A tryptophan on a strand, together with a phenylalanine and several aliphatic side chains, gave the binding site of this Bacteroidota DUF3052 domain-containing protein a hydrophobic patch among largely polar loops. The binder was a helical miniprotein of 85 residues. All structures and outcomes came from computational prediction of the complex, and none was measured.

Target sequence: MSQTLLEKLQLTDERNLLIQGLPSSIEKQFVKLAFAKNLTPLLKSKKIDFALIFAINEQQLKAIVQEVLPALQADGKFWVAYPKPGSKIATTLTRECSWGCIRGAGYEIVRDVALDHVWTAVRFKKAVPPVSFRAPLREPVLEEASTERSGTARKTASRSRKVANA

Starting binder sequence: SEEEEEDLEEVAIMFEFMLNNGLKSLYKQNLKNIRKLLIKYGKKKYGKKYDENMDLKKFFEKVVEKYEKSEGKEGLKEIILELLR

Here is the predicted structure of the unmutated complex.
Amino acid sequence: MSQTLLEKLQLTDERNLLIQGLPSSIEKQFVKLAFAKNLTPLLKSKKIDFALIFAINEQQLKAIVQEVLPALQADGKFWVAYPKPGSKIATTLTRECSWGCIRGAGYEIVRDVALDHVWTAVRFKKAVPPVSFRAPLREPVLEEASTERSGTARKTASRSRKVANA
Amino acid sequence: SEEEEEDLEEVAIMFEFMLNNGLKSLYKQNLKNIRKLLIKYGKKKYGKKYDENMDLKKFFEKVVEKYEKSEGKEGLKEIILELLR
Repeated sequence: MSQTLLEKLQLTDERNLLIQGLPSSIEKQFVKLAFAKNLTPLLKSKKIDFALIFAINEQQLKAIVQEVLPALQADGKFWVAYPKPGSKIATTLTRECSWGCIRGAGYEIVRDVALDHVWTAVRFKKAVPPVSFRAPLREPVLEEASTERSGTARKTASRSRKVANA
Repeated sequence: SEEEEEDLEEVAIMFEFMLNNGLKSLYKQNLKNIRKLLIKYGKKKYGKKYDENMDLKKFFEKVVEKYEKSEGKEGLKEIILELLR
């Protein structure tokens, strides 16, 4: 048996969901979920765990994305759905289009799935994963305190230039 | 037929998208395709001739009005068919 739509979208236990523009033909597969249909100030303040945006027009998509991405949690899931090339719904959105504002924010496509006979969806993820799980930056500060220039070497002994120094 | 049913479903999807996101959420080509499909379907289904330059904005406004008055009792596809009759 093929995956359910929720499994295809990798939607599991997220709690602050935005699904904007959801077609009624697909809506039944989401009936058990509590989700926002539009971005609201309350949803922005809670941070979004999962976002799925249906789009046809690139400029409208850009406007939505510019408000959604700042409200997305760092590990939040972000999908855009658009009409398949074989549908009669004309769009300039394709898997290979520029995705300008999304790519400009550091995201890349990592997955694509068919939702139904009209819609396909792509998931975007930051290209650079989070760094260490506990890399305290305080260490450099301690070493800064001892930076008095001891080293150089030159003389070679000593200095350096780095000195400059300085 | 199956093709005609799929065409009507895609028109309903585009009308729903305009309802939720405004008229500018679609391209002009989408609107031209909608008009073409509506005229084709109404001629075949009801034997009616429509102006090739059917006023799609007025048609959409009637769809929205009827959809809102139905409060969820009628789907967009049914409303579109009623207005084509």

The binder met the target mainly through its first two helices. Each mutant was made from the best design up to that point, called the baseline, and compared with it. All changes were in the binder.

The first mutant was L26→I/K57→E. L26 in helix 2 rested against target I56, while K57 in helix 3 had no lasting contact. Predicted affinity decreased, and the binder could not be placed reliably. A β-branched isoleucine may have fitted the helix less well, although the charge reversal could also have contributed.

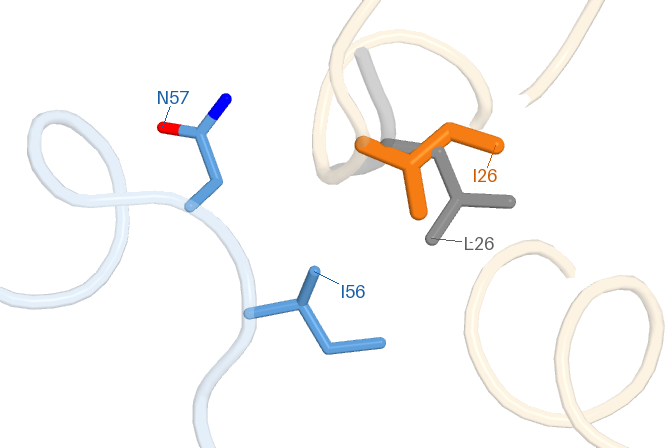
L26→I beside target I56 and N57, with the old side chain in gray, the new one in orange and target residues in blue. Only one of the repeated predictions is pictured each time, with dashes for its possible hydrogen bonds; the description keeps to bonds found in a majority of the models.

M14→F altered a helix 1 methionine that lay against target I89. The change was predicted to be harmless but brought no gain, so it was not kept. Phenylalanine still met I89, suggesting room for either hydrophobic side chain. Elsewhere, binder E10 gained a hydrogen bond to target S87, while binder Y27 lost those to target E58 and T92.

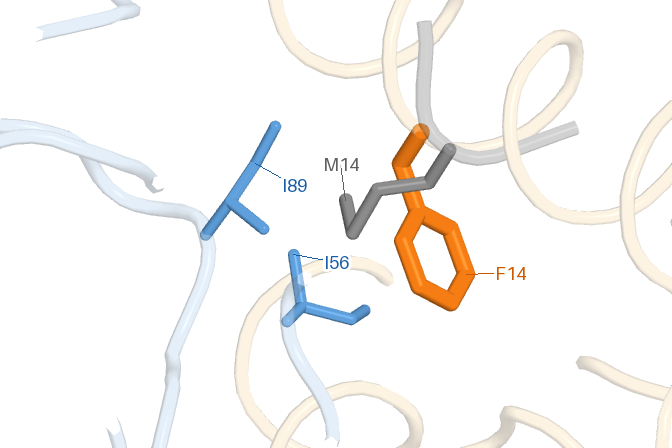
M14→F with target I56 and I89.

In I13→L/E16→Y/L37→Q, the original I13 touched target I89 and V118, E16 hydrogen-bonded to the backbone and side chain of target S24, and L37 had no regular partner. The combination was computed to be highly unfavorable, with no dependable binding mode. One likely cause was that a bulky tyrosine could not reproduce the carboxylate's hydrogen bonds.

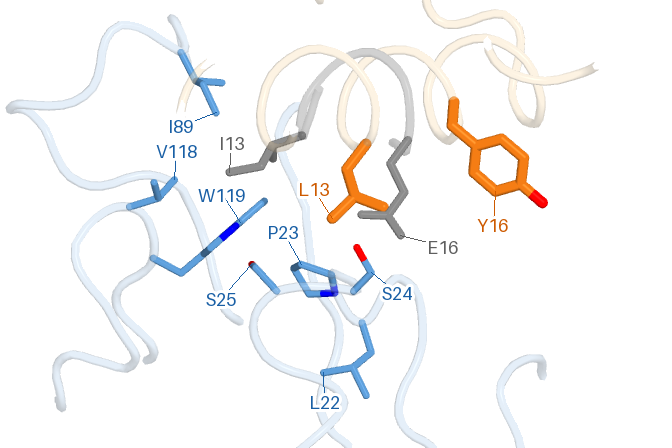
E16→Y and I13→L, superposed on the baseline pose, near target S24, I89 and V118.

F17→Y/S25→V/N33→D involved the phenylalanine seated among target F54, A55, I56 and W119, and two helix 2 residues that only grazed the target. Predicted affinity decreased sharply, and the binder's position became uncertain. Burying a hydroxyl in the hydrophobic patch may have been costly, but that change was not tested alone.

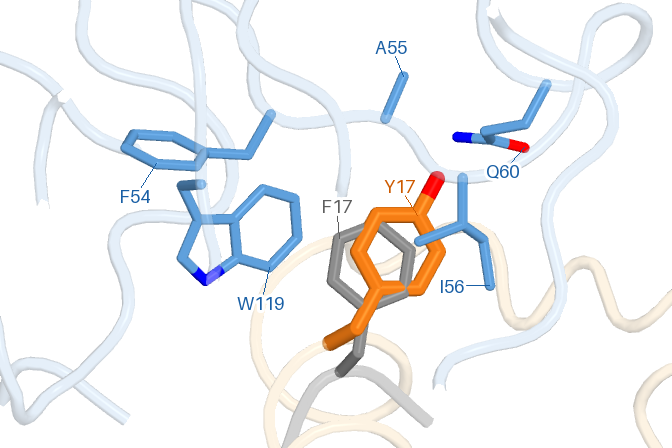
F17→Y among target F54, A55, I56 and W119.

The same ring was replaced in E3→K/E9→R/F17→I, along with E3, which brushed target K88, and E9, which had no persistent contact. This mutant was predicted to be harmful and gave no well-defined complex. Isoleucine probably covered the patch less fully, and the added positive charge may have been unwelcome near target K88.

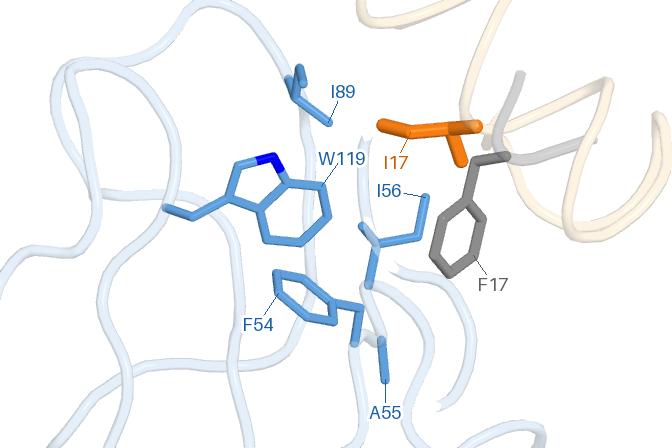
F17→I with target F54, I56, I89 and W119.

N20→Y/L76→M changed residues in helices 1 and 4, neither in steady contact with the target. Predicted affinity increased greatly, and this mutant became the baseline. Y20 only skimmed target L22, and M76 found no partner. Binder N21 now leaned on target Q60 and binder N33 bonded to the backbone of target K88, while binder F17 lost contact with target F54 and W119. These mixed shifts did not explain the size of the gain.

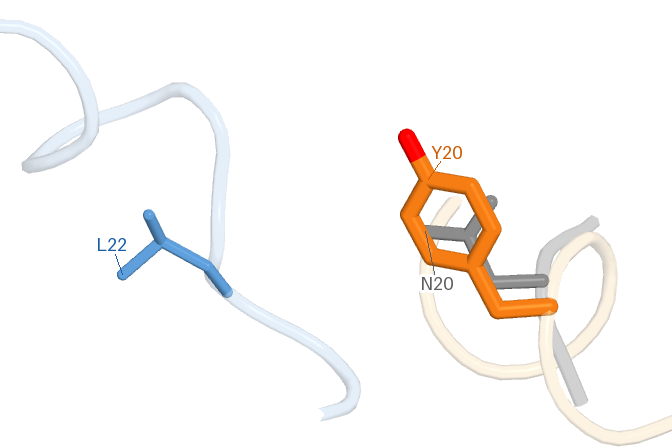
N20→Y beside target L22.

In this baseline, binder E9 hydrogen-bonded to target H117 and binder E16 to target S24. Replacing both, in E9→M/E16→D, was computed to be strongly unfavorable. D16 kept the bonds to S24, whereas M9 left H117 for target S25, and binder I13 lost touch with target I89. Either the missing histidine contact or a pull on the helix from the shorter aspartate could have been responsible.

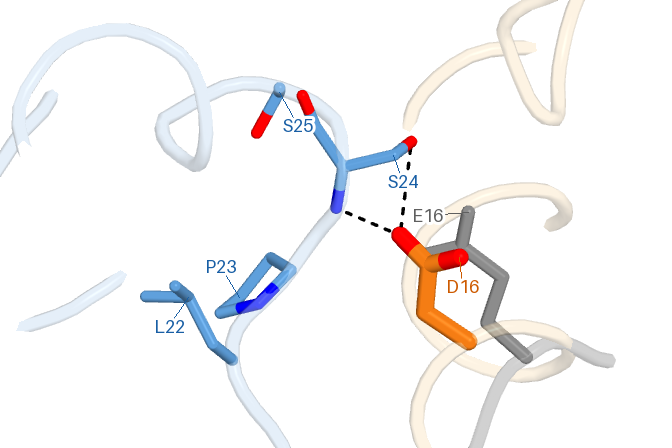
E16→D along target L22, P23, S24 and S25.

F17→V/N21→T exchanged the ring lying on target A55 and I56 and the loop asparagine bonded to target Q60. A large decrease in predicted affinity followed, and no credible placement emerged. Both replacements were short and β-branched, and may have failed to reach those partners.

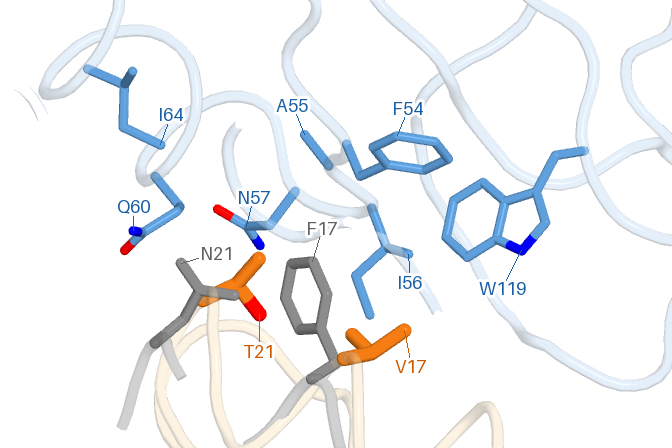
F17→V and N21→T with target A55, I56, N57 and Q60.

Next came E3→K/I13→M/Y27→V. E3 lay at the edge of target K88, and I13 nestled against target I89, V118 and W119. Y27 covered target N57, T91 and T92, with hydrogen bonds to T92 and the E58 backbone. The set was predicted to be very harmful, leaving the interface unresolved. Valine lacked tyrosine's reach and hydroxyl, and flexible methionine may have fitted less snugly than isoleucine.

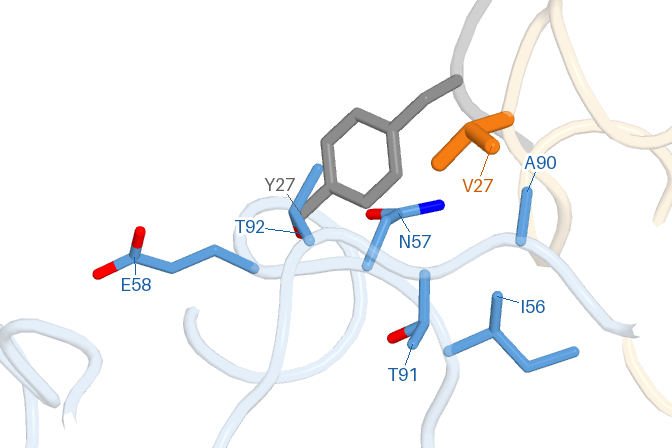
Y27→V near target N57, E58, T91 and T92.

E9→D shortened the acid that hydrogen-bonded to target H117. This single change was predicted to be helpful and entered the baseline. D9 sat against target S25 and H117, and binder E10 gained contact with target V118, although binder F17 drew away from target A55. The shorter side chain plausibly let this part of helix 1 settle closer while keeping its charge.

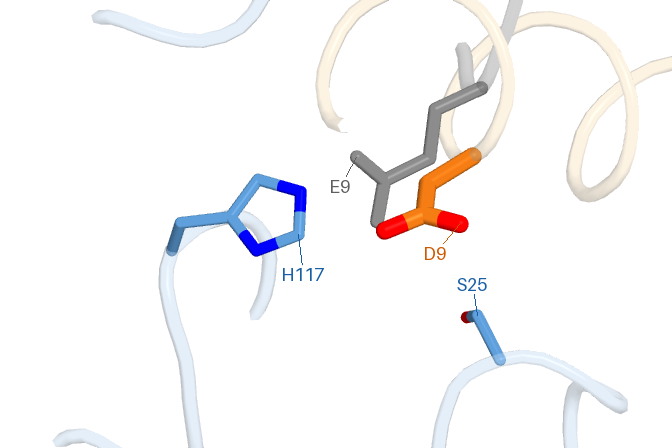
E9→D with target S25 and H117.

M14→F/Y20→T/N30→F replaced the methionine on target I89, a tyrosine without a stable contact, and the asparagine bonded to the backbone of target A90. Predicted affinity decreased markedly. The binder adopted a different pose, in which none of the new residues held on to the target. Because M14→F alone had been tolerated earlier, the loss of the N30 hydrogen bond or of Y20 was the likelier cause.

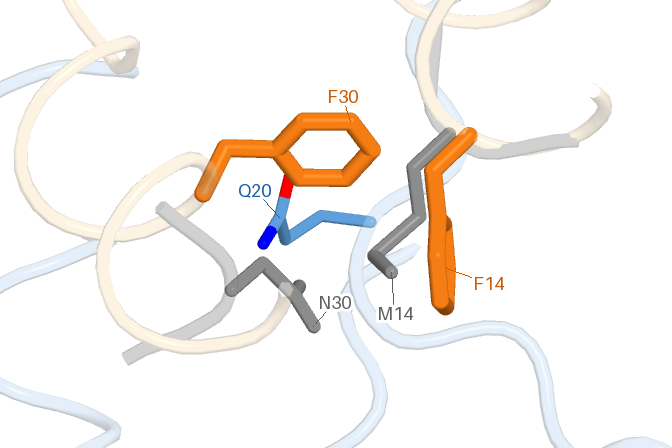
N30→F and M14→F with target Q20, the baseline binder overlaid on the mutant's pose.

Three helix 1 acids were changed in E6→T/D9→Q/E16→S. E6 and D9 both touched target H117, and E16 held target S24. The result was computed to be very unfavorable, and the model settled on no clear arrangement. Serine was probably too short to replace the glutamate, and the histidine may have preferred acidic neighbors.

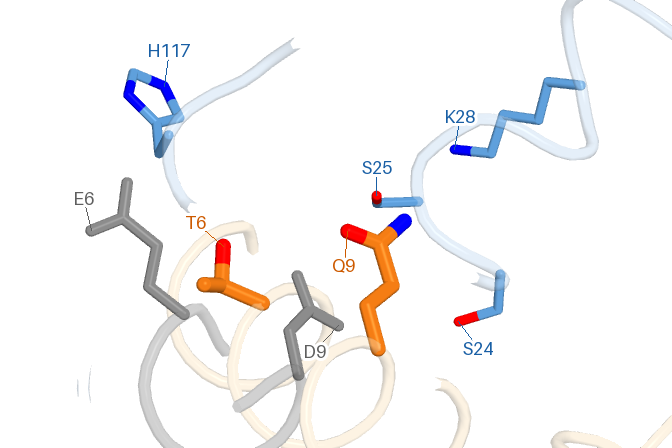
D9→Q and E6→T near target S25, K28 and H117.

E16→Q/F17→K altered the partner of target S24 and the adjacent ring, which then lay on target I56 and Q60. The pair was predicted to be severely harmful, and no trustworthy pose was obtained. Placing a charged lysine on a hydrophobic surface was a likely penalty, possibly compounded by loss of the carboxylate.

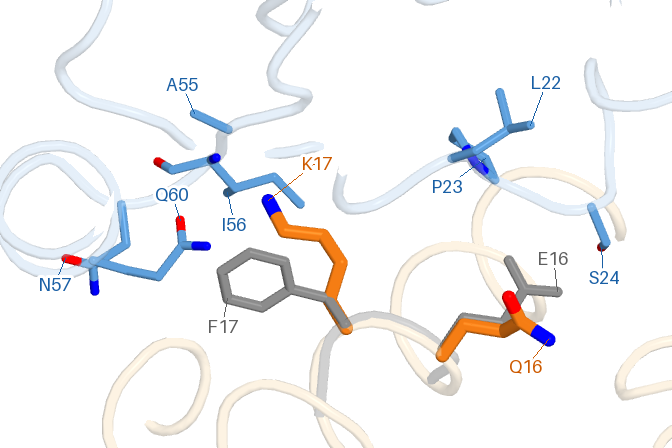
F17→K and E16→Q, superposed on the baseline pose, with target S24, I56 and Q60.

D7→K/E10→L/M14→E centered on one target loop. D7 formed a salt bridge with target K88, E10 bonded to that lysine's backbone, and M14 touched target I89. Predicted affinity decreased steeply, and the complex was poorly defined. Each change offered a possible reason: like charges were brought together, a hydrogen-bond acceptor was removed, and an acid replaced a hydrophobic contact.

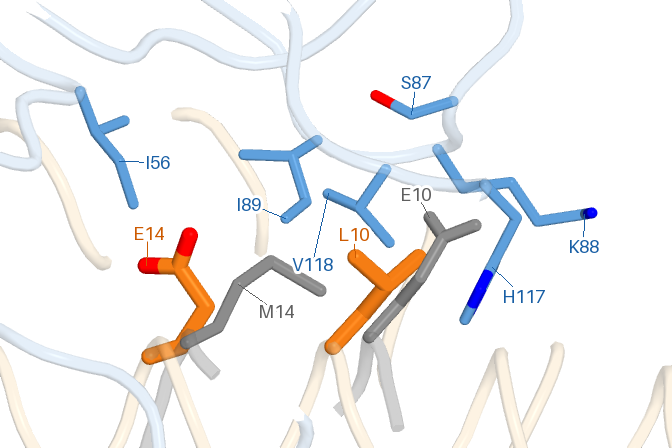
E10→L and M14→E, superposed on the baseline pose, near target S87, K88, I89 and V118.

In E6→K/E16→Q, the glutamates facing target H117 and S24 were replaced. This was computed to be strongly unfavorable, with the binder's location left in doubt. Glutamine matched glutamate in length, so charge may have mattered at position 16, though the lysine near H117 could equally have been the cause.

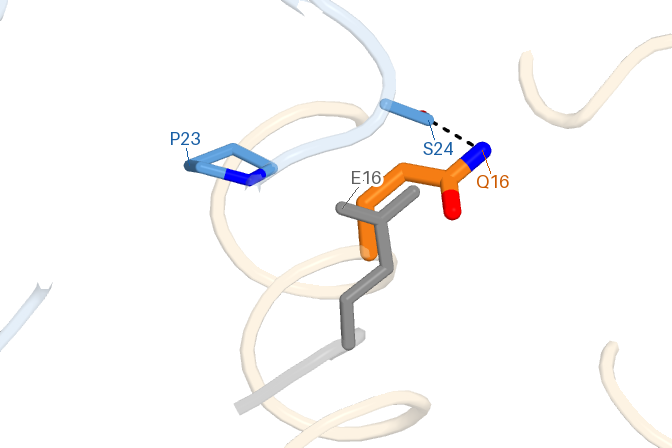
E16→Q beside target P23 and S24.

N21→D introduced a charge at a loop position that by then only brushed target Q60. The change was predicted to be very harmful. The binder shifted, D21 made only glancing contact with target Q59, and binder S25 lost its backbone hydrogen bond to target N57. A carboxylate left without a good partner may account for the result.

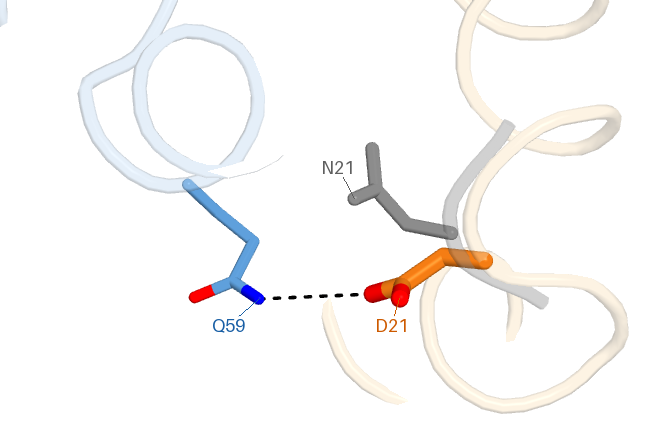
N21→D with target Q59, the baseline binder overlaid on the mutant's pose.

N21→D/L23→N/G75→S combined that change near target Q60 with changes to two loop residues that had no steady target contact. Predicted affinity increased, and all three were kept. In a shifted pose, D21 hydrogen-bonded to target N57, while N23 and S75 lightly touched target N57 and S24, respectively. Binder F17 regained target F54, A55 and W119. Since N21→D alone had been unfavorable, one or both companions apparently allowed a geometry in which the aspartate found a partner.

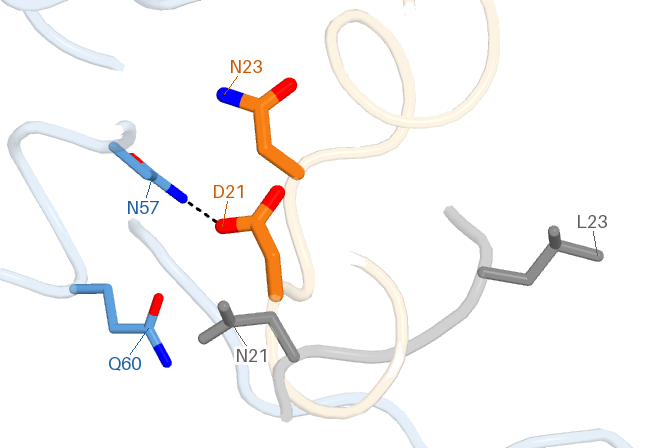
N21→D and L23→N with target N57 and Q60, the baseline binder overlaid on the mutant's pose.

This mutant was the best design overall, with predicted affinity far above that of the start. It carried E9→D/N20→Y/N21→D/L23→N/G75→S/L76→M, and its interface was modelled with confidence.

Final binder sequence: SEEEEEDLDEVAIMFEFMLYDGNKSLYKQNLKNIRKLLIKYGKKKYGKKYDENMDLKKFFEKVVEKYEKSEGKESMKEIILELLR

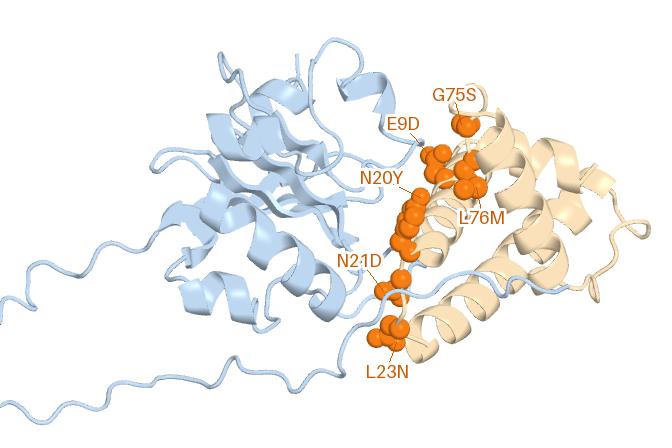
The final complex, with the target in pale blue, the binder in pale orange and side chains that differ from the start as orange spheres.

Overall, the predictions favored a hydrophobic center on helix 1: phenylalanine at binder position 17 against target F54, A55, I56 and W119, isoleucine at 13 against target I89, V118 and W119, and methionine or phenylalanine at 14 against I89. Around it they favored acids, with binder E6 and D9 at target H117, E10 at the backbone of target K88, and E16 at target S24. Helix 2 supplied L26 for packing and the amides N30 and N33 for hydrogen bonds to the target backbone at A90 and K88. Binder Y20 was favored together with M76, for no evident structural reason, and D21 only alongside N23 and S75.

The predictions argued against polar or smaller residues at binder position 17, neutralizing or reversing the helix 1 acids, and replacing binder L26, Y27 or N30. Most of these preferences rested on mutants with several changes, so they were firmer for the pattern as a whole than for any single position.